The starting design is an antibody Fv that settles into no reliable pose on its target, the UPF0292 protein AF_0905 from Archaeoglobus fulgidus. Every structure and every change in binding described here is computed rather than measured.

Target: MEDYKPFFEAIDELKEKSENGWVVVVEGKKDVRSLRAIGVSGEIVVFTGYASTADTLKDRKVIILTDSDAKGMEIEKGLVEALKTYGKIPDVEIKRKIFSNVRKEISKVEEISAFYEKISGIEL

Starting design: VH: EVQLVQSGAEVKKPGSSVKVSCKASGGTFSDYAISWVRQAPGQGLEWMGVIIPIFDTANYAQKFQGRVTITADESTSTAYMELSSLRSEDTAVYYCARESYYRSSGYYFDYWGQGTLVTVSS VL: NFMLTQPHSVSESPGKTVTISCTRSSGSIASNYVQWYQQRPGSAPTTVIYEDNQRPSGVPDRFSGSIDSSSNSASLTISGLKTEDEADYYCQSYDSSTYHWVFGGGTKLTVL

The two are predicted to dock like this:
Amino acid sequence: MEDYKPFFEAIDELKEKSENGWVVVVEGKKDVRSLRAIGVSGEIVVFTGYASTADTLKDRKVIILTDSDAKGMEIEKGLVEALKTYGKIPDVEIKRKIFSNVRKEISKVEEISAFYEKISGIEL
Amino acid sequence: EVQLVQSGAEVKKPGSSVKVSCKASGGTFSDYAISWVRQAPGQGLEWMGVIIPIFDTANYAQKFQGRVTITADESTSTAYMELSSLRSEDTAVYYCARESYYRSSGYYFDYWGQGTLVTVSS
Amino acid sequence: NFMLTQPHSVSESPGKTVTISCTRSSGSIASNYVQWYQQRPGSAPTTVIYEDNQRPSGVPDRFSGSIDSSSNSASLTISGLKTEDEADYYCQSYDSSTYHWVFGGGTKLTVL
């Protein structure tokens, strides 16, 4: 039986930071819809390229929430490097916390809302 | 308009090296990865490796590890692929291709260079 | 790591429908998106399908892509075949274990 408590705690942390001015970076529009469905209320930005996305976010507090697969990790690494040029250190740990206990079930941000409904019994 | 323009055809001897260039224009060079793909005569496409310019490092297919070096020069918007210890089976057209990261455009190679024929013969 | 296997050639008459298969040797075809590229002789490839079943702008809707998990394969379907569809077609997917792109062996489509 999977213990999903760390997953819910990570979602709560994500929502709290979003409410407190942290910008969440995702890979696509389906990810935005998934995060809105679970109550992420702050600004969400879709990745458009390493340099361009970093320039948009250079004065912001940033959470990187790309997919937990090889491509999503590659995008995360590149964006971390791009933000370093502005002296910024984005949060990459919330993604780790979200997926670390559920990676056998989901790996994509767009899957989070349906999975949340499934394991919580809360209809979104 | 995005364009990838590659250096011209080369004839090489076995045991030597070749360095192919790929100059990008019409976009932001540091936003994208550049992959290298080759195609031997009458054969299919074979992925060789990728450079993400902002990393200043490359990732290579296992088959080419140790023989290929992929680099990028952001100041000239140019990627390079160098293949060493050439053999006759390295005779191929070598392509550079830009990886799309936009979800609305998908994750695929959205622009390709014209190709560079490298012939390895004694 | 895995291979993508395609038939070497397929042929069909103008106006008919053809399906080109792309079978993954190990791991699930559904693990990563599948792309399809068209290559005419002497030219670089161009994309006709991305993310399993999406068409880039300018690609006609007679091109479609699908995934069949039971056969562990992807398919490119071209309906209403035209002589201009005669080309080589390659499937492609990402190997998450190695961070590498993998191409299928290619299929020569002849329109008779």

Numbering is sequential along each chain, and binder residues are marked VH or VL. Each candidate is built on, and compared with, the best design so far, called the reference.

Problem: Does VH S104T with VL S31D reduce binding to the target?

Solution: No, predicted binding stays equally poor. These substitutions in CDR-H3 and CDR-L1 leave the pose uncertain, and neither is kept.

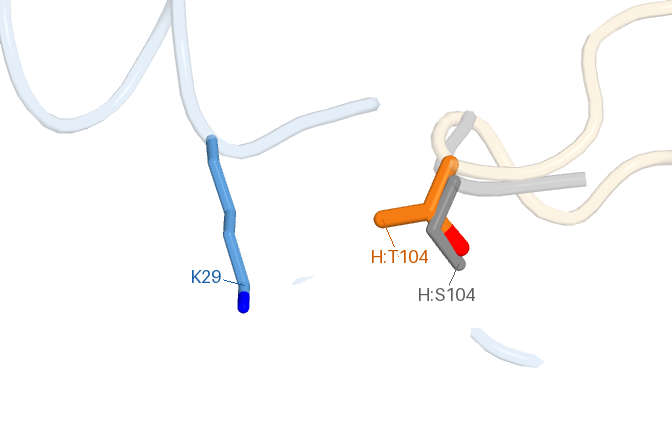
VH S104T near target K29, with the old side chain gray, the new one orange and the target blue. Only one of the repeated predictions is pictured each time, with dashes for its possible hydrogen bonds; only those that persist from model to model count as bonds in the text.

Problem: Could VH D31T weaken the interaction with the target?

Solution: Unlikely; it is expected to stay just as poor. Removing this CDR-H1 charge yields no dependable pose, so the aspartate stays.

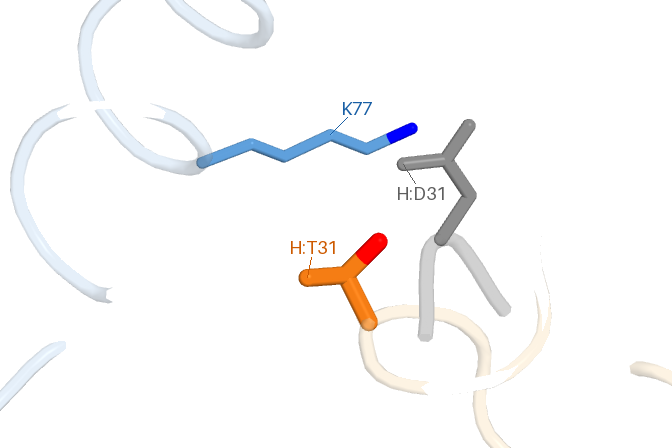
VH D31T with target K77, the old binder overlaid on the new pose.

Problem: Would you rate VH V50R/D56G as positive, negative or null for affinity?

Solution: Null, by prediction. The Fv still cannot be placed reliably after these CDR-H2 substitutions, and the starting design remains the reference.

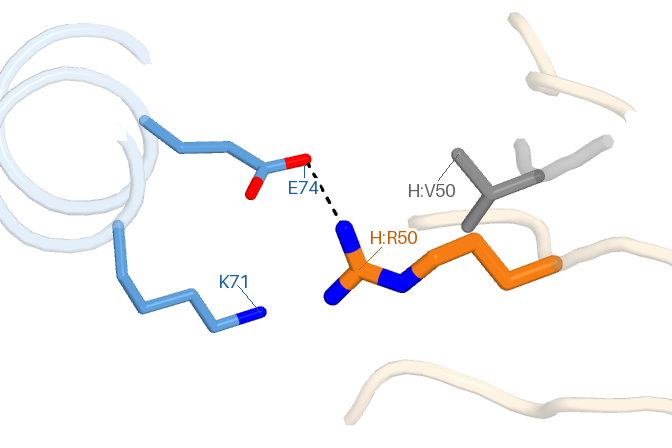
VH V50R with target K71 and E74.

Problem: True or false: would VH T57D/S104E with VL S31D outperform the reference in binding?

Solution: True, it is predicted to do slightly better. CDR-H2, CDR-H3 and CDR-L1 each gain an acidic side chain, but the pose remains too uncertain for contacts to explain the gain. All three substitutions carry forward.

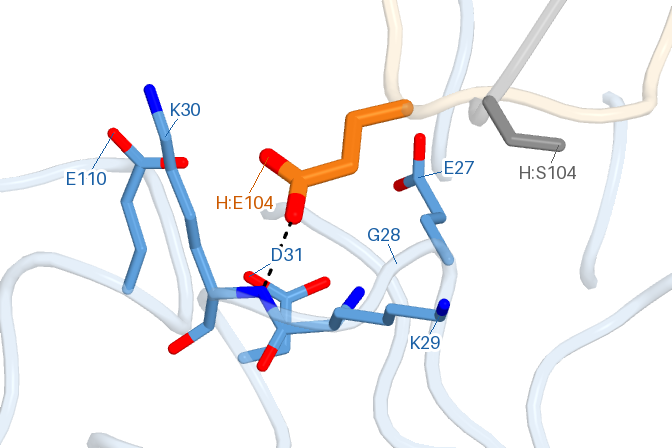
VH S104E with target E27 to D31 and E110, the old binder overlaid on the new pose.

Problem: Does VH R103D reduce binding to the target?

Solution: Yes, it reduces predicted binding. Reversing this charge beside VH E104 may make CDR-H3 too acidic, though there is no trustworthy pose to check that against. The arginine stays.

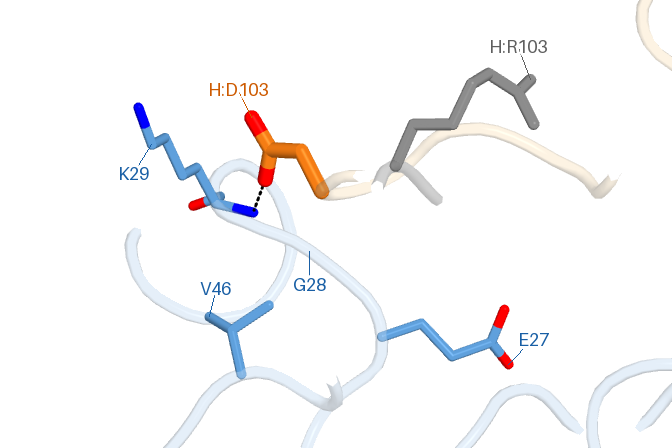
VH R103D with target E27, G28, K29 and V46.

Problem: Could VH Y101V/S105K weaken the interaction?

Solution: Unlikely; it is predicted to strengthen it greatly. A well-defined pose appears, with VH V101 in CDR-H3 resting against the target loop at F47, T48 and G49. VH K105 makes no lasting contact, which points toward the valine, although this pair alone cannot assign credit. Both enter the reference.

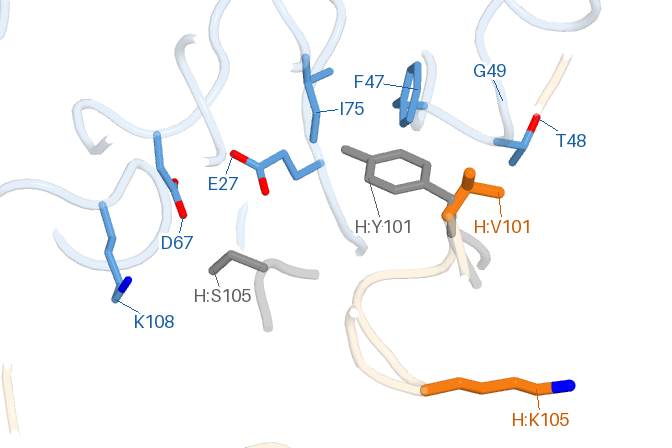
VH Y101V/S105K with target residues including F47, T48, G49 and K108.

Problem: Is VH D56G/K105R with VL T98L positive, negative or null for affinity?

Solution: Most likely null, as predicted binding hardly moves. None of these positions, in CDR-H2, CDR-H3 and CDR-L3, holds the target before or after. Elsewhere, VH R103 trades a like-charge approach to target K108 for a salt bridge with target E110, while VL Y94 leaves target A70. The reference stands.

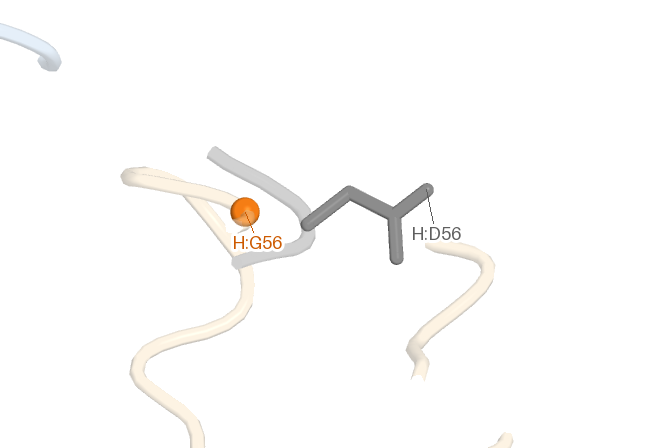
VH D56G, with no target residue near enough to draw.

Problem: True or false: would VH V101Y bind the target better than the reference does?

Solution: False, it is predicted to do far worse. The restored tyrosine touches target F47, Y50 and I75 and hydrogen-bonds to Y50, but gives up T48 and G49. Its neighbours shift too: VH Y102 loses target T48, and VH R103 loses target E27 and G28, despite new polar contacts from VH E104 and K105.

This reversal isolates the value of the valine, which stays. Its compact side chain probably lets the whole loop seat properly.

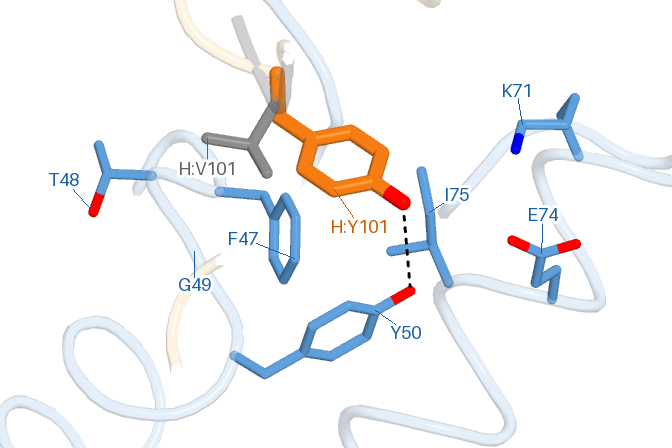
VH V101Y with target F47 to Y50, K71, E74 and I75.

Problem: Does VH F55Y/V101Y/G106D reduce binding?

Solution: Yes, predicted binding falls sharply. VH Y55 in CDR-H2 adds target K77 to the phenylalanine's contacts with G78 and E81, and VH 106 stays unengaged. VH Y101 keeps only target F47, while VH Y102 and R103 again lose packing. Tyrosine at VH 101 is the likely cause, given its effect alone. Nothing is kept.

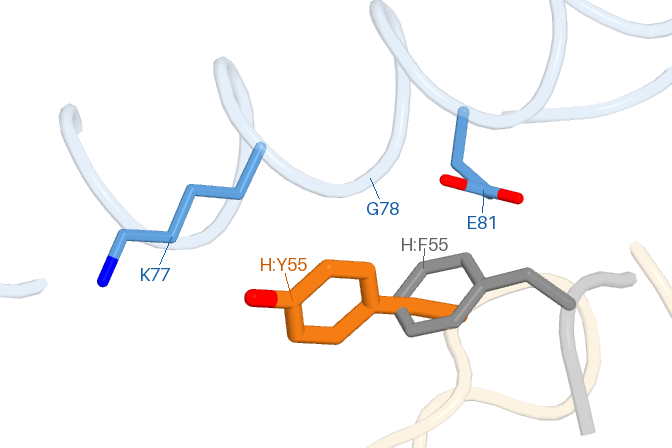
VH F55Y with target K77, G78 and E81.

Problem: Could VH A33H/V50R/F55Y/K105R weaken the interaction?

Solution: Unlikely; the modelled interaction is stronger. Two previously idle positions engage: VH H33 in CDR-H1 packs against and hydrogen-bonds to target Y50, and VH R50 forms a salt bridge with target E74. VH Y55 lies against target K77 and E81, leaving target G78 to VH I54, while VH R105 remains free. VL Y94 and Y99 gain contacts with target K71 and E74, though VH V101 loses target T48 and G49.

All four carry forward, and none can be credited alone. VH V50R brought no gain in its earlier pairing, so it may help only once the Fv is seated.

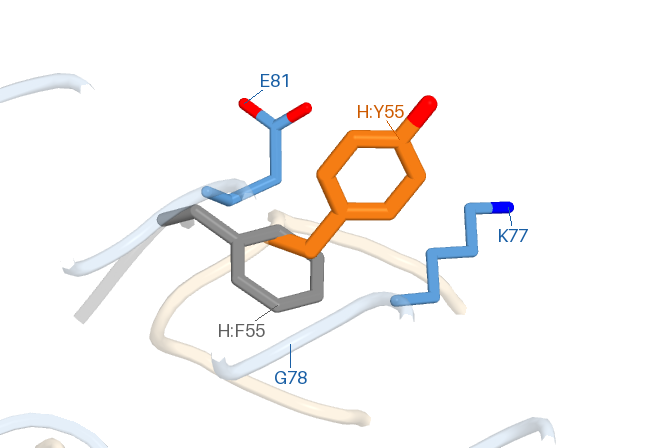
VH F55Y beside target K77, G78 and E81.

Problem: On this new reference, is VH V101Y positive, negative or null for affinity?

Solution: Strongly negative, by prediction. Valine sits against target F47 and Y50, whereas tyrosine meets F47 and T48 and hydrogen-bonds to the target E27 backbone. The salt bridge from VH E99 to target K71 disappears, as does packing of VH Y102 on target T48 and VH R103 on target E27. The added hydrogen bond apparently cannot pay for a rearranged loop, and valine stays.

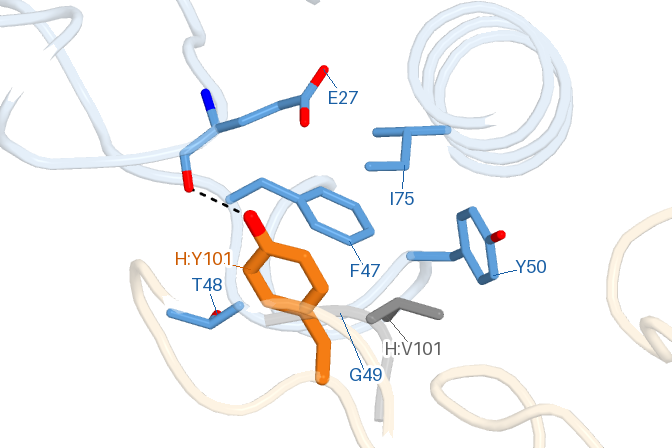
VH V101Y with target E27, F47 to Y50 and I75.

Problem: True or false: would VH D57E/V101Y/Y107W outperform the reference in binding?

Solution: False, it is expected to underperform. VH E57 forms a salt bridge with target K77, where aspartate had no steady partner. In CDR-H3, VH Y101 leaves target Y50 for E27 and I75, keeping F47. VH W107 moves onto target F47, Y50 and I75, surrendering the tyrosine's hydrogen bond to target E27 and packing on K71. The VH E99 salt bridge is also lost, and the reference is unchanged.

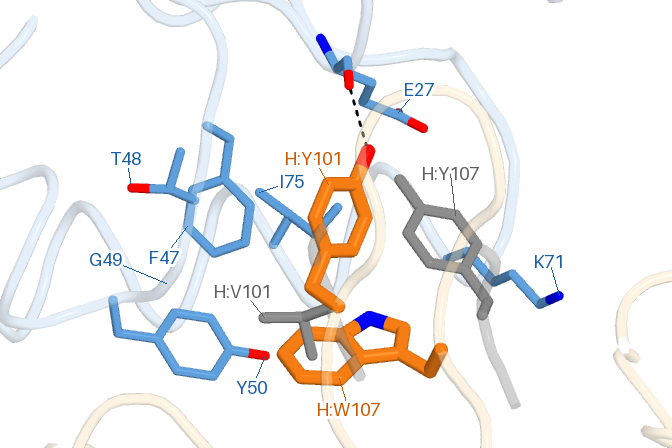
VH V101Y/Y107W with target residues including E27, F47, Y50, K71 and I75.

Problem: Does VH V101Y/Y107W by itself reduce binding?

Solution: Yes, computed binding drops. Both rings make the same contacts as in the previous candidate, and VH E99 again loses target K71. The drop is milder than for VH V101Y alone, so tryptophan may partly compensate by covering the target's hydrophobic patch. Neither substitution is kept.

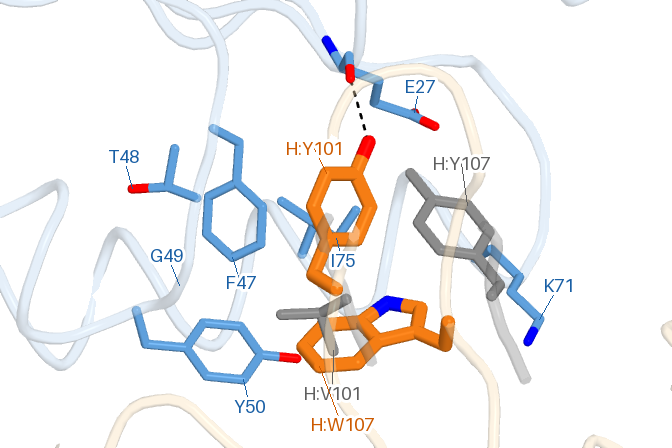
VH V101Y/Y107W with target E27, F47 to Y50, K71 and I75.

Problem: Could VH D57E/S100G weaken the interaction?

Solution: Yes, it is predicted to weaken it. VH E57 again pairs with target K77, and VH 100 has no stable contact as either serine or glycine. VH R103 gains a salt bridge with target D31 but leaves target G28, and VH E99 loses target K71. Glycine may loosen CDR-H3, though its effect is not isolated. The reference stands.

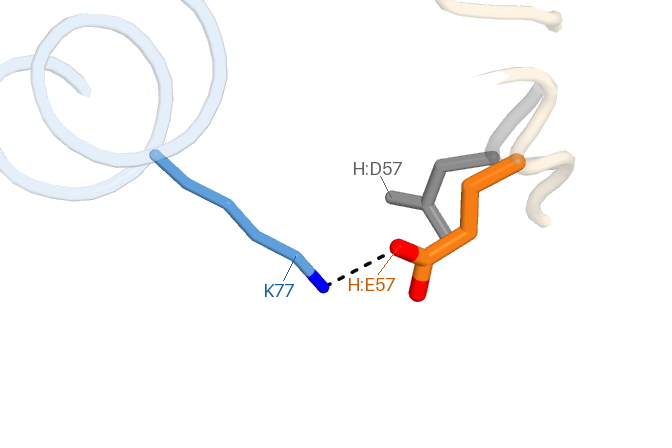
VH D57E with target K77.

The best design overall carries VH A33H/V50R/F55Y/T57D/Y101V/S104E/K105R relative to the successive references, so that the original VH S105 ends as arginine, together with VL S31D. It has a confidently modelled interface and is predicted to bind far better than the start.

Final design: VH: EVQLVQSGAEVKKPGSSVKVSCKASGGTFSDYHISWVRQAPGQGLEWMGRIIPIYDDANYAQKFQGRVTITADESTSTAYMELSSLRSEDTAVYYCARESVYRERGYYFDYWGQGTLVTVSS VL: NFMLTQPHSVSESPGKTVTISCTRSSGSIADNYVQWYQQRPGSAPTTVIYEDNQRPSGVPDRFSGSIDSSSNSASLTISGLKTEDEADYYCQSYDSSTYHWVFGGGTKLTVL

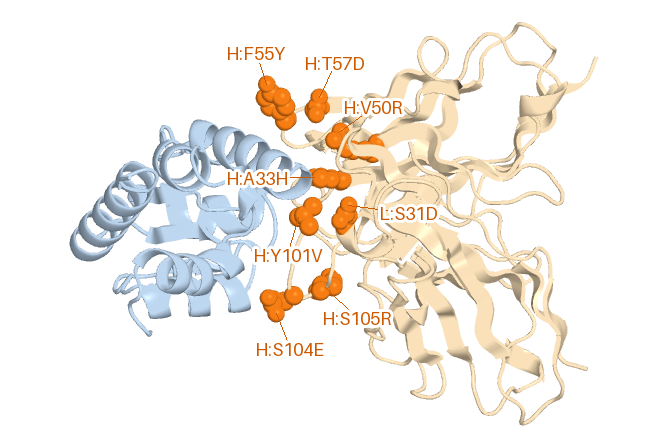
The final complex, with the target pale blue, the binder pale orange and side chains that differ from the start as orange spheres.

The predictions favor a binder that surrounds target F47 and Y50. The clearest preference is for compact, hydrophobic valine at VH 101. VH H33, I52 and I54 add packing on target Y50, while aspartate at VH 31 hydrogen-bonds to the target backbone from Y50 to S52. Further along CDR-H3, VH Y102 covers target T48, and VH R103, E104 and Y107 hold target E27 to K29.

Along the target helix from A70 to A82, the favored design pairs opposite charges, VH E99 with target K71 and VH R50 with target E74. Aromatic side chains at VH 55 and 107 and VL 94, 99 and 101 pack against the same helix, though these contributions are not tested singly.

The predictions argue against tyrosine at VH 101 and aspartate at VH 103, and suggest caution with glycine at VH 100. An extra hydrogen bond or salt bridge is not expected to help when it comes with CDR-H3 shifted out of place.